# Designing a minibinder against a phage gp6-like head-tail connector protein

The starting design is a 66-residue minibinder with two helices, and its target is a phage gp6-like head-tail connector protein.

Target sequence: MTDYAFYMTVYLGDSIPQEDFDRLAKRAEEQIARYKRIYRVDAPDANSENMAICAMADALYYFETAQNGGIVTSSSIGSVSSSQKTDAIDISPKAQAAELYRCACQYLDIYRGCSLC

Starting binder sequence: QSAKEILERRLEEFQRRLNKQMRKMLKKIRAKHSGARAAIAAYPIRQAYRRQLHMRERAARRALAQ

Backbone model:
């Protein structure tokens, strides 16, 4: 299990507060489990999966921060007006999934057909 | 054994240099921005530094282990 001590001392993370880490790490674990159901996933060493979890948690925190703080008009419950256009940060579900995958590939060997990511 | 230790020491030194560079850049961002804007601007910079470090670590470990 990846804990906050690992995040702070091995991954050297400094973005996620302790109270948010376990939730975000769990979401990262669930996403890695989905990769393992679809692809062959190898961890090069004992810490590789934990490092991937930390990197993915950082990405999740970044997207949550962008949604909550970077686009003020999107804080409402209902639909958001189109008067404020999307900035350079793509927070769509597709973009988030792509970034999570990229983070996982930094530490894990994920086989998609004939090539590594 | 001593080759592994030398490589690990060189990687730690490289990591320290990258972290200092990253912190300098992040300090400039935090001076210009606050709150969520600073955090949003910091993420891609941090990820670029981690990717560079990780690529170096991965290459070194493959050369040593193989």
């Amino acid at each position: 299990m990846t804990d906050y001590a690992f995040y702070m001392t091995v991954y050297l993370g400094d973005s996620i507060p302790q109270e948010d880490f376990d939730r975000l790490a769990k979401r990262a674990e669930e996403q890695i489990a989905r990769y393992k159901r679809i692809y062959r996933v190898d961890a090069p060493d004992a810490n590789s999966e934990n490092m991937a979890i930390c990197a993915m948690a950082d990405a999740l925190y970044y997207f949550e921060t962008a949604q909550n703080g970077g686009i003020v008009t999107s804080s409402s419950i209902g639909s958001v007006s189109s008067s404020q256009k999307t900035d350079a940060i793509d927070i769509s579900p597709k973009a988030q999934a792509a970034e999570l995958y990229r983070c996982a590939c930094q530490y894990l060997d994920i086989y998609r057909g004939c090539s590594l990511c | 054994q001593s080759a592994k230790e030398i490589l690990e020491r060189r990687l730690e030194e490289f990591q320290r240099r990258l972290n200092k560079q990253m912190r300098k850049m992040l300090k400039k961002i935090r001076a210009k921005h606050s709150g969520a804007r600073a955090a949003i601007a910091a993420y891609p910079i941090r990820q670029a530094y981690r990717r560079q470090l990780h690529m170096r670590e991965r290459a070194a470990r493959r050369a040593l282990a193989q």

The structures described here, like every effect on binding, come from computation and not from experiment.

The binder lays its second helix across the target. Near one end, binder A36 rests on target G69, and I40 on target Y62, A66 and I89. Binder Y43 and R50 follow, then H54, which lies against target Q106 and Y107. Binder R46, R58 and R61 form salt bridges with target D14, D45 and D109, in the pairs R46–D14, R58–D109 and R61–D45.

Each step makes one swap in the binder and is compared with the best design so far.

## Along the binder's second helix

Step 1 is R51M, at an arginine that sits near the like charge of target R102. Binding is predicted to stay about the same. Methionine only grazes R102, while binder H54 loses its packing on target Y107 and binder R58 its salt bridge. These losses may offset any relief from repulsion. The swap is not kept.

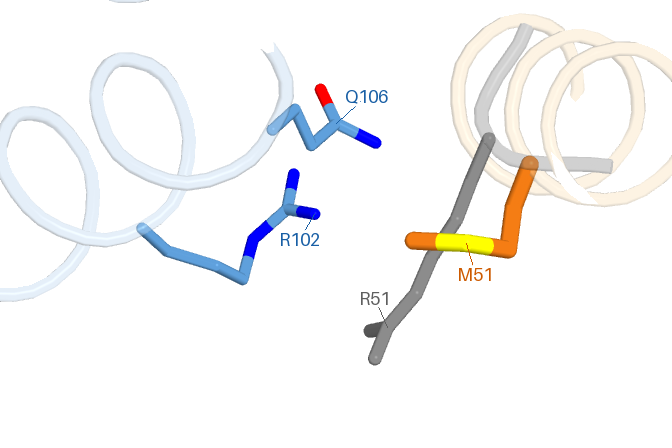
R51M beside target R102 and Q106, with the old side chain gray, the new one orange and target residues blue. Only one of the repeated predictions is pictured each time, with dashes for its possible hydrogen bonds; the text counts only contacts that most of the models share.

In step 2, Y43M replaces a tyrosine that packs against target D58, A59, Y62 and E99 and hydrogen-bonds to E99. The variant is predicted to bind worse and is dropped. Its placement on the target is uncertain, but a flexible methionine probably cannot stand in for a flat ring with a polar tip.

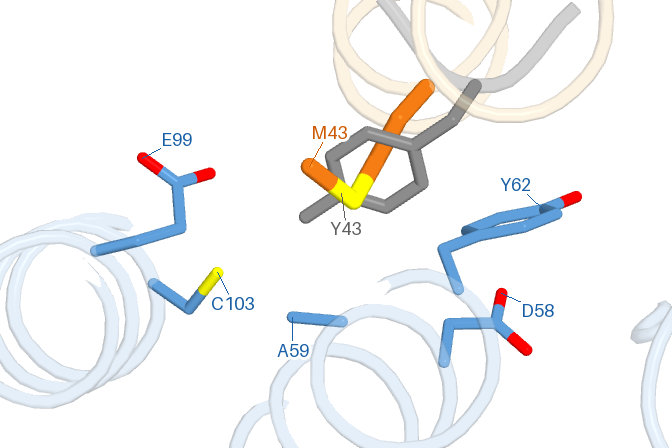
Y43M with target D58, A59, Y62 and E99.

Step 3, R58L, removes the binder arginine paired with target D109. The swap is predicted to be harmless but brings no gain, so R58 stays. Leucine finds no lasting contact, which suggests that the salt bridge adds little, as is common when water competes for both charges.

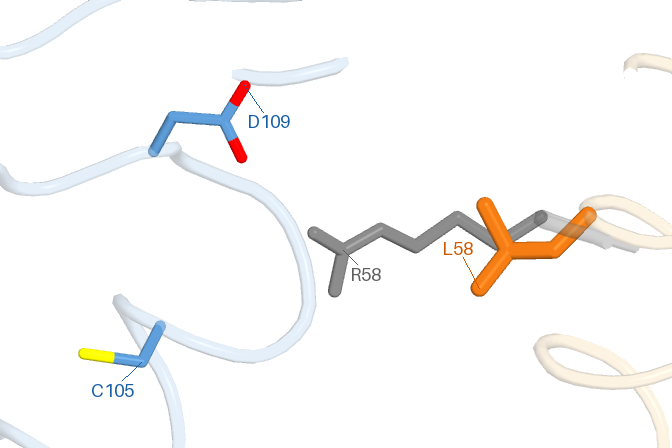
R58L near target C105 and D109.

Step 4 puts a long, charged side chain where alanine rests on target G69, with A36K. Predicted binding hardly moves. The variant has no reliable pose to show how lysine fits, and alanine is retained.

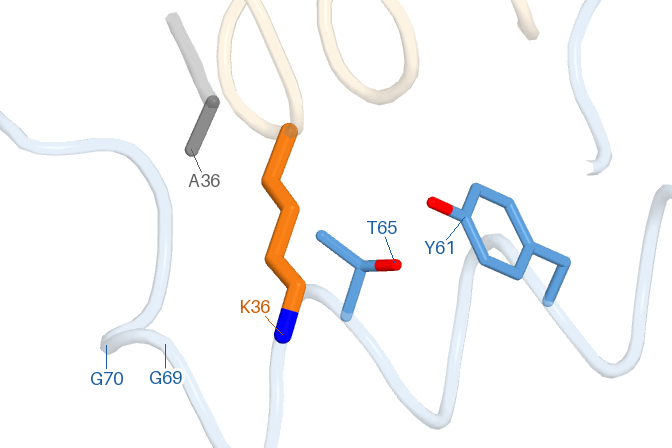
A36K with target Y61, T65, G69 and G70.

Y43F, in step 5, keeps the ring that lies against target D58, A59 and Y62 but deletes the hydroxyl. This design is predicted to bind worse and is set aside. No dependable pose emerges, though so small a chemical change points to the hydrogen bond with target E99 as part of tyrosine's value.

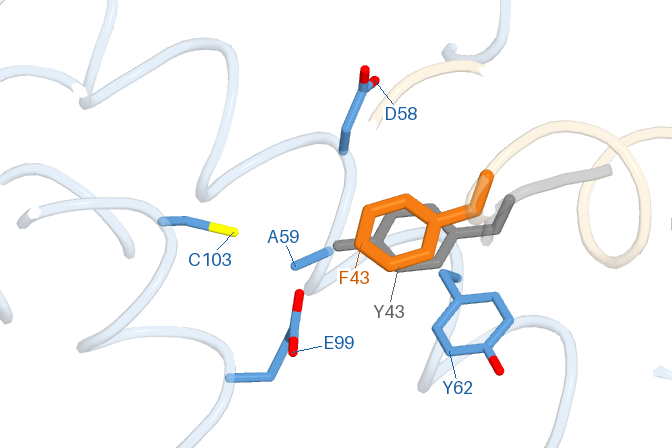
Y43F with target D58, A59, Y62 and E99.

Step 6 tries Y43H, putting a smaller, polar ring in place of the tyrosine bonded to target E99. The swap is predicted to be harmful and is rejected. The pose is again uncertain. Histidine can form hydrogen bonds, but it may be too short to reach E99 while filling the same space.

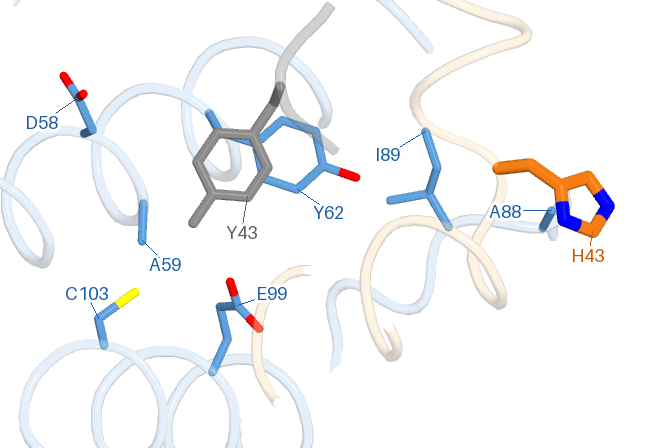
Y43H laid onto the earlier design's pose, with target D58, A59, Y62 and E99.

## Around the target's Y11–D14 stretch and Y107

Step 7 moves to the binder's first helix with Q15M, where glutamine lightly brushes target L12. No real change in binding is predicted, and Q15 stays. Without a trustworthy pose, it is unclear whether methionine reaches the leucine.

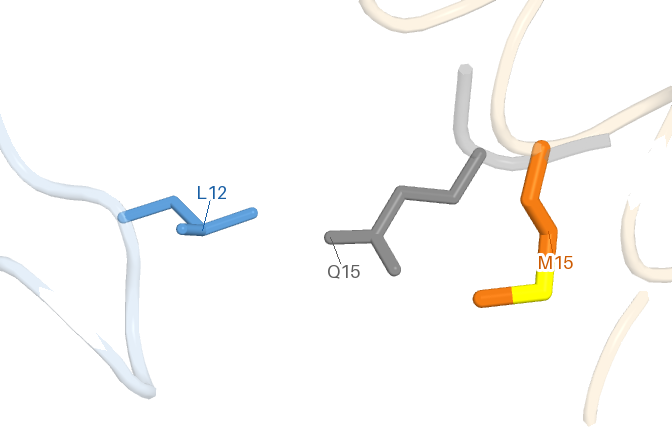
Q15M near target L12.

Step 8 is R50F. The arginine packs on target Y11 and hydrogen-bonds to it, including to the backbone of Y11 and L12. The variant is predicted to bind about as well and is not adopted. Phenylalanine keeps only the packing, but binder R46 gains a hydrogen bond to the L12 backbone and a salt bridge with target D58, which may compensate.

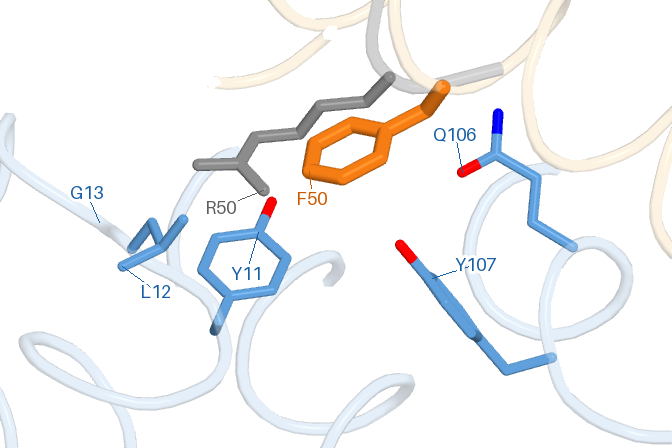
R50F with target Y11, L12, G13, Q106 and Y107.

In step 9, E57R reverses the charge of a binder residue with no steady hold on the target. The result is predicted to bind better and becomes the best design so far. The arginine only skims target Y107, and the binder shifts, giving up the H54–Y107 packing and the R58–D109 salt bridge. These contacts do not explain the gain. One possibility is that a more positive binder suits the acidic residues around the site.

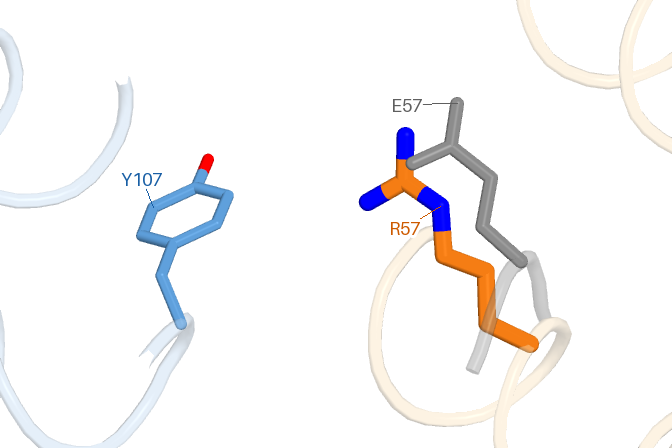
E57R near target Y107.

Step 10 adds R30H to this design, at a first-helix arginine just within reach of target D14. The prediction is essentially unchanged, and R30 remains. Histidine makes no persistent contact, so the arginine's light touch seems to matter little at this stage.

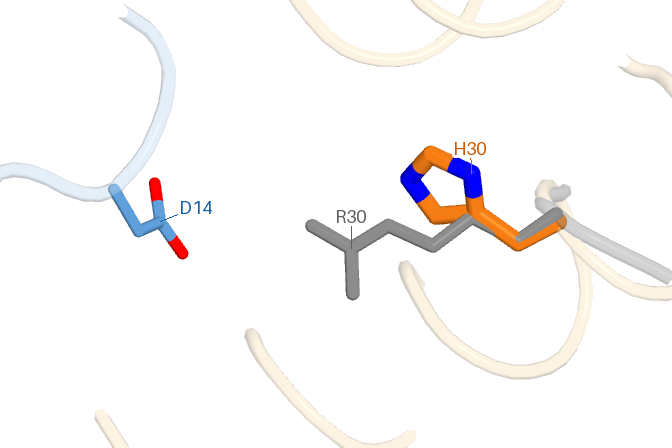
R30H near target D14.

## The target's Y61–A66 face and L12

Step 11 is I40L, at an isoleucine that now packs against target T65, A66 and I89. The swap is predicted to be harmless, with no advantage, and is not carried forward. Leucine keeps those neighbors and adds target Y62. This largely nonpolar patch apparently accepts either shape.

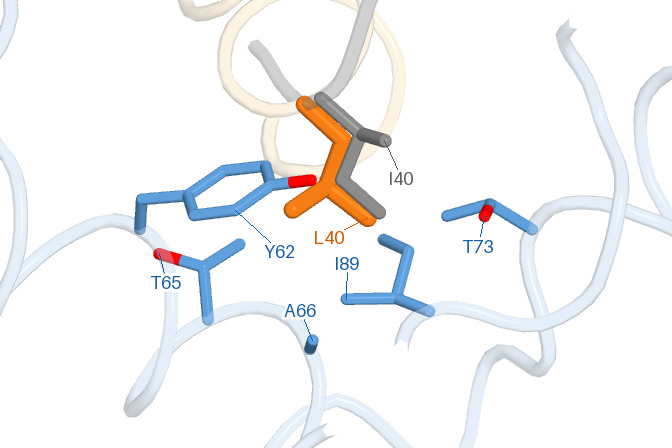
I40L with target Y62, T65, A66 and I89.

Step 12, R23L, changes a first-helix arginine that has no regular partner on the target. This variant is predicted to bind far better and takes over as the best design so far. Leucine makes only slight contact with target L12, but the pose shifts. Binder R46 now packs on target Y11 and forms a salt bridge with target D58, while binder R50 loses a hydrogen bond to Y11. A nonpolar neighbor probably suits L12 better than a charge does, and the reseating of the binder may account for more than the leucine's own contact.

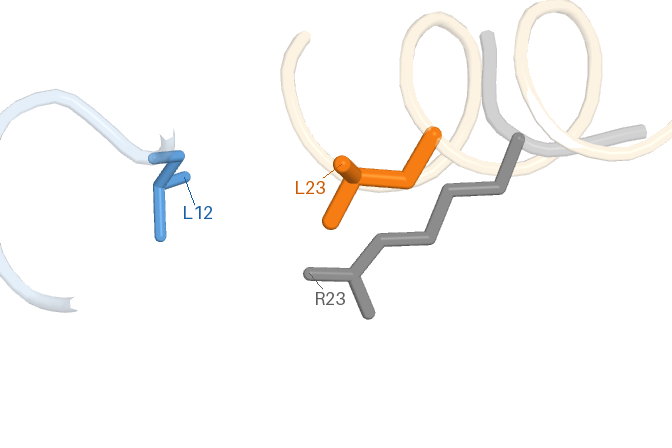
R23L near target L12.

In step 13, Y43L substitutes a branched aliphatic side chain for the tyrosine still seated against target D58, A59, Y62 and E99. Binding is predicted to be far worse, and the swap is discarded. The variant cannot be placed with confidence. Taken with methionine, phenylalanine and histidine, it suggests that the site needs tyrosine's ring, reach and hydroxyl together.

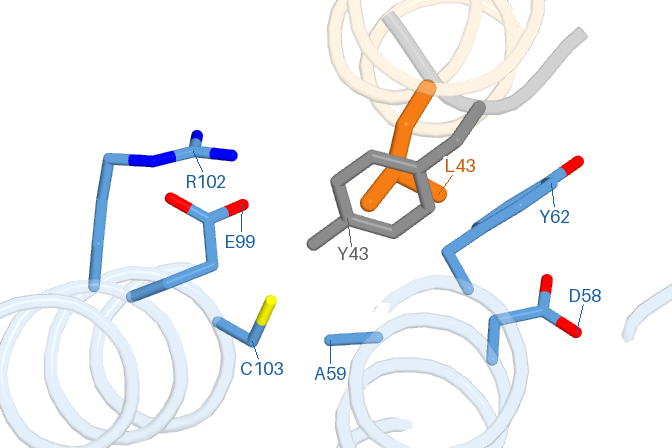
Y43L with target D58, A59, Y62 and E99.

Step 14 enlarges a binder alanine that just reaches target Y61, Y62 and T65, with A39V. The swap is predicted to be helpful and joins E57R and R23L in the best design so far. Valine packs against Y61 and T65, so its extra methyl groups likely fill a gap that alanine leaves open.

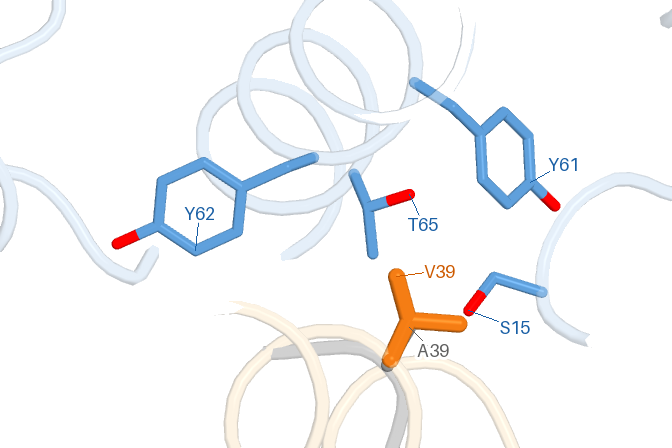
A39V with target Y61, Y62 and T65.

## The binder's outer surface and position 40

Step 15, K27A, trims a first-helix lysine with no stable target contact. Its predicted effect is negligible, and K27 is left in place. Alanine also stays clear of the target, as fits a position outside the interface.

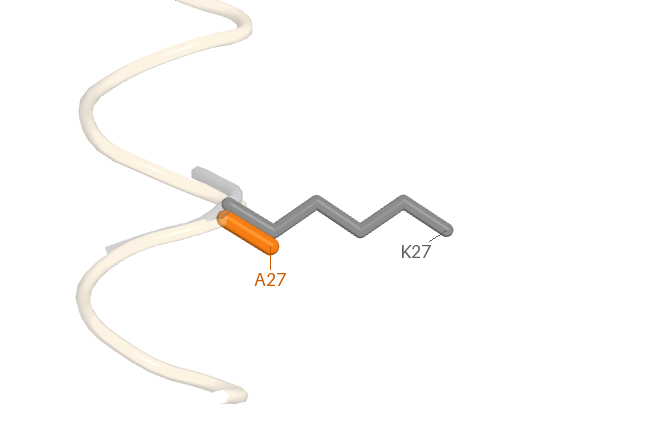
K27A, with no target residue close enough to be drawn.

Step 16 is R56E, a charge reversal at a second-helix position that also lacks a steady contact. The variant is predicted to bind worse and is not kept. Glutamate does not engage the target either, but binder R50 loses a hydrogen bond it now makes to target Y107. The cause seems indirect. As with E57R, the predictions prefer the positive residue, which hints at longer-range electrostatics.

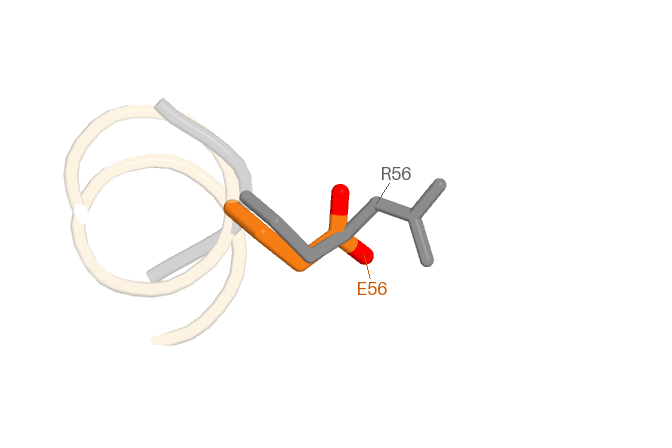
R56E, with no target residue close enough to be drawn.

Step 17 revisits I40L, with the isoleucine now against target Y62, T65, A66 and I89. Predicted binding again holds level, so I40 stays. Leucine keeps these contacts and also reaches target I71, showing that an added contact need not improve a design.

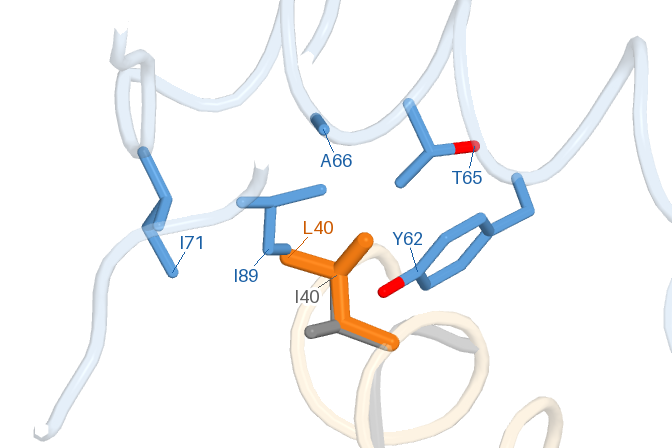
I40L with target Y62, T65, A66, I71 and I89.

## What this target wants from a binder

The best design overall carries R23L, A39V and E57R. It has a confidently modelled interface and is predicted to bind far better than the start.

Final binder sequence: QSAKEILERRLEEFQRRLNKQMLKMLKKIRAKHSGARAVIAAYPIRQAYRRQLHMRRRAARRALAQ

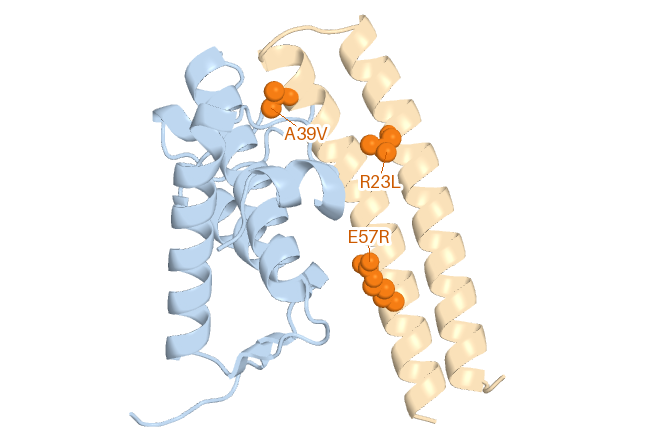
The final complex, with the target pale blue, the binder pale orange and the side chains that differ from the start as orange spheres.

The predictions favor tyrosine at binder position 43, packed against target D58, A59 and Y62 and hydrogen-bonded to E99. Beside it they favor nonpolar side chains: valine over alanine at 39, against target Y61 and T65, and isoleucine or leucine at 40. On the first helix they strongly prefer leucine to arginine at 23, which in the final model joins binder N19 in packing on target L12.

Polar contacts surround this core. Binder R30 and R46 pair with target D14, and R46 also with D58. Binder Q47 hydrogen-bonds to target R102, R50 to Y11 and Y107, and H54 to the Q106 backbone, while R61 pairs with D109. Of these positions, 30 and 50 each tolerate the one replacement tried, and the others are untested.

The predictions argue against replacing Y43, even with phenylalanine, and against glutamate at 56 or 57, where arginine fares better despite making little or no contact with the target.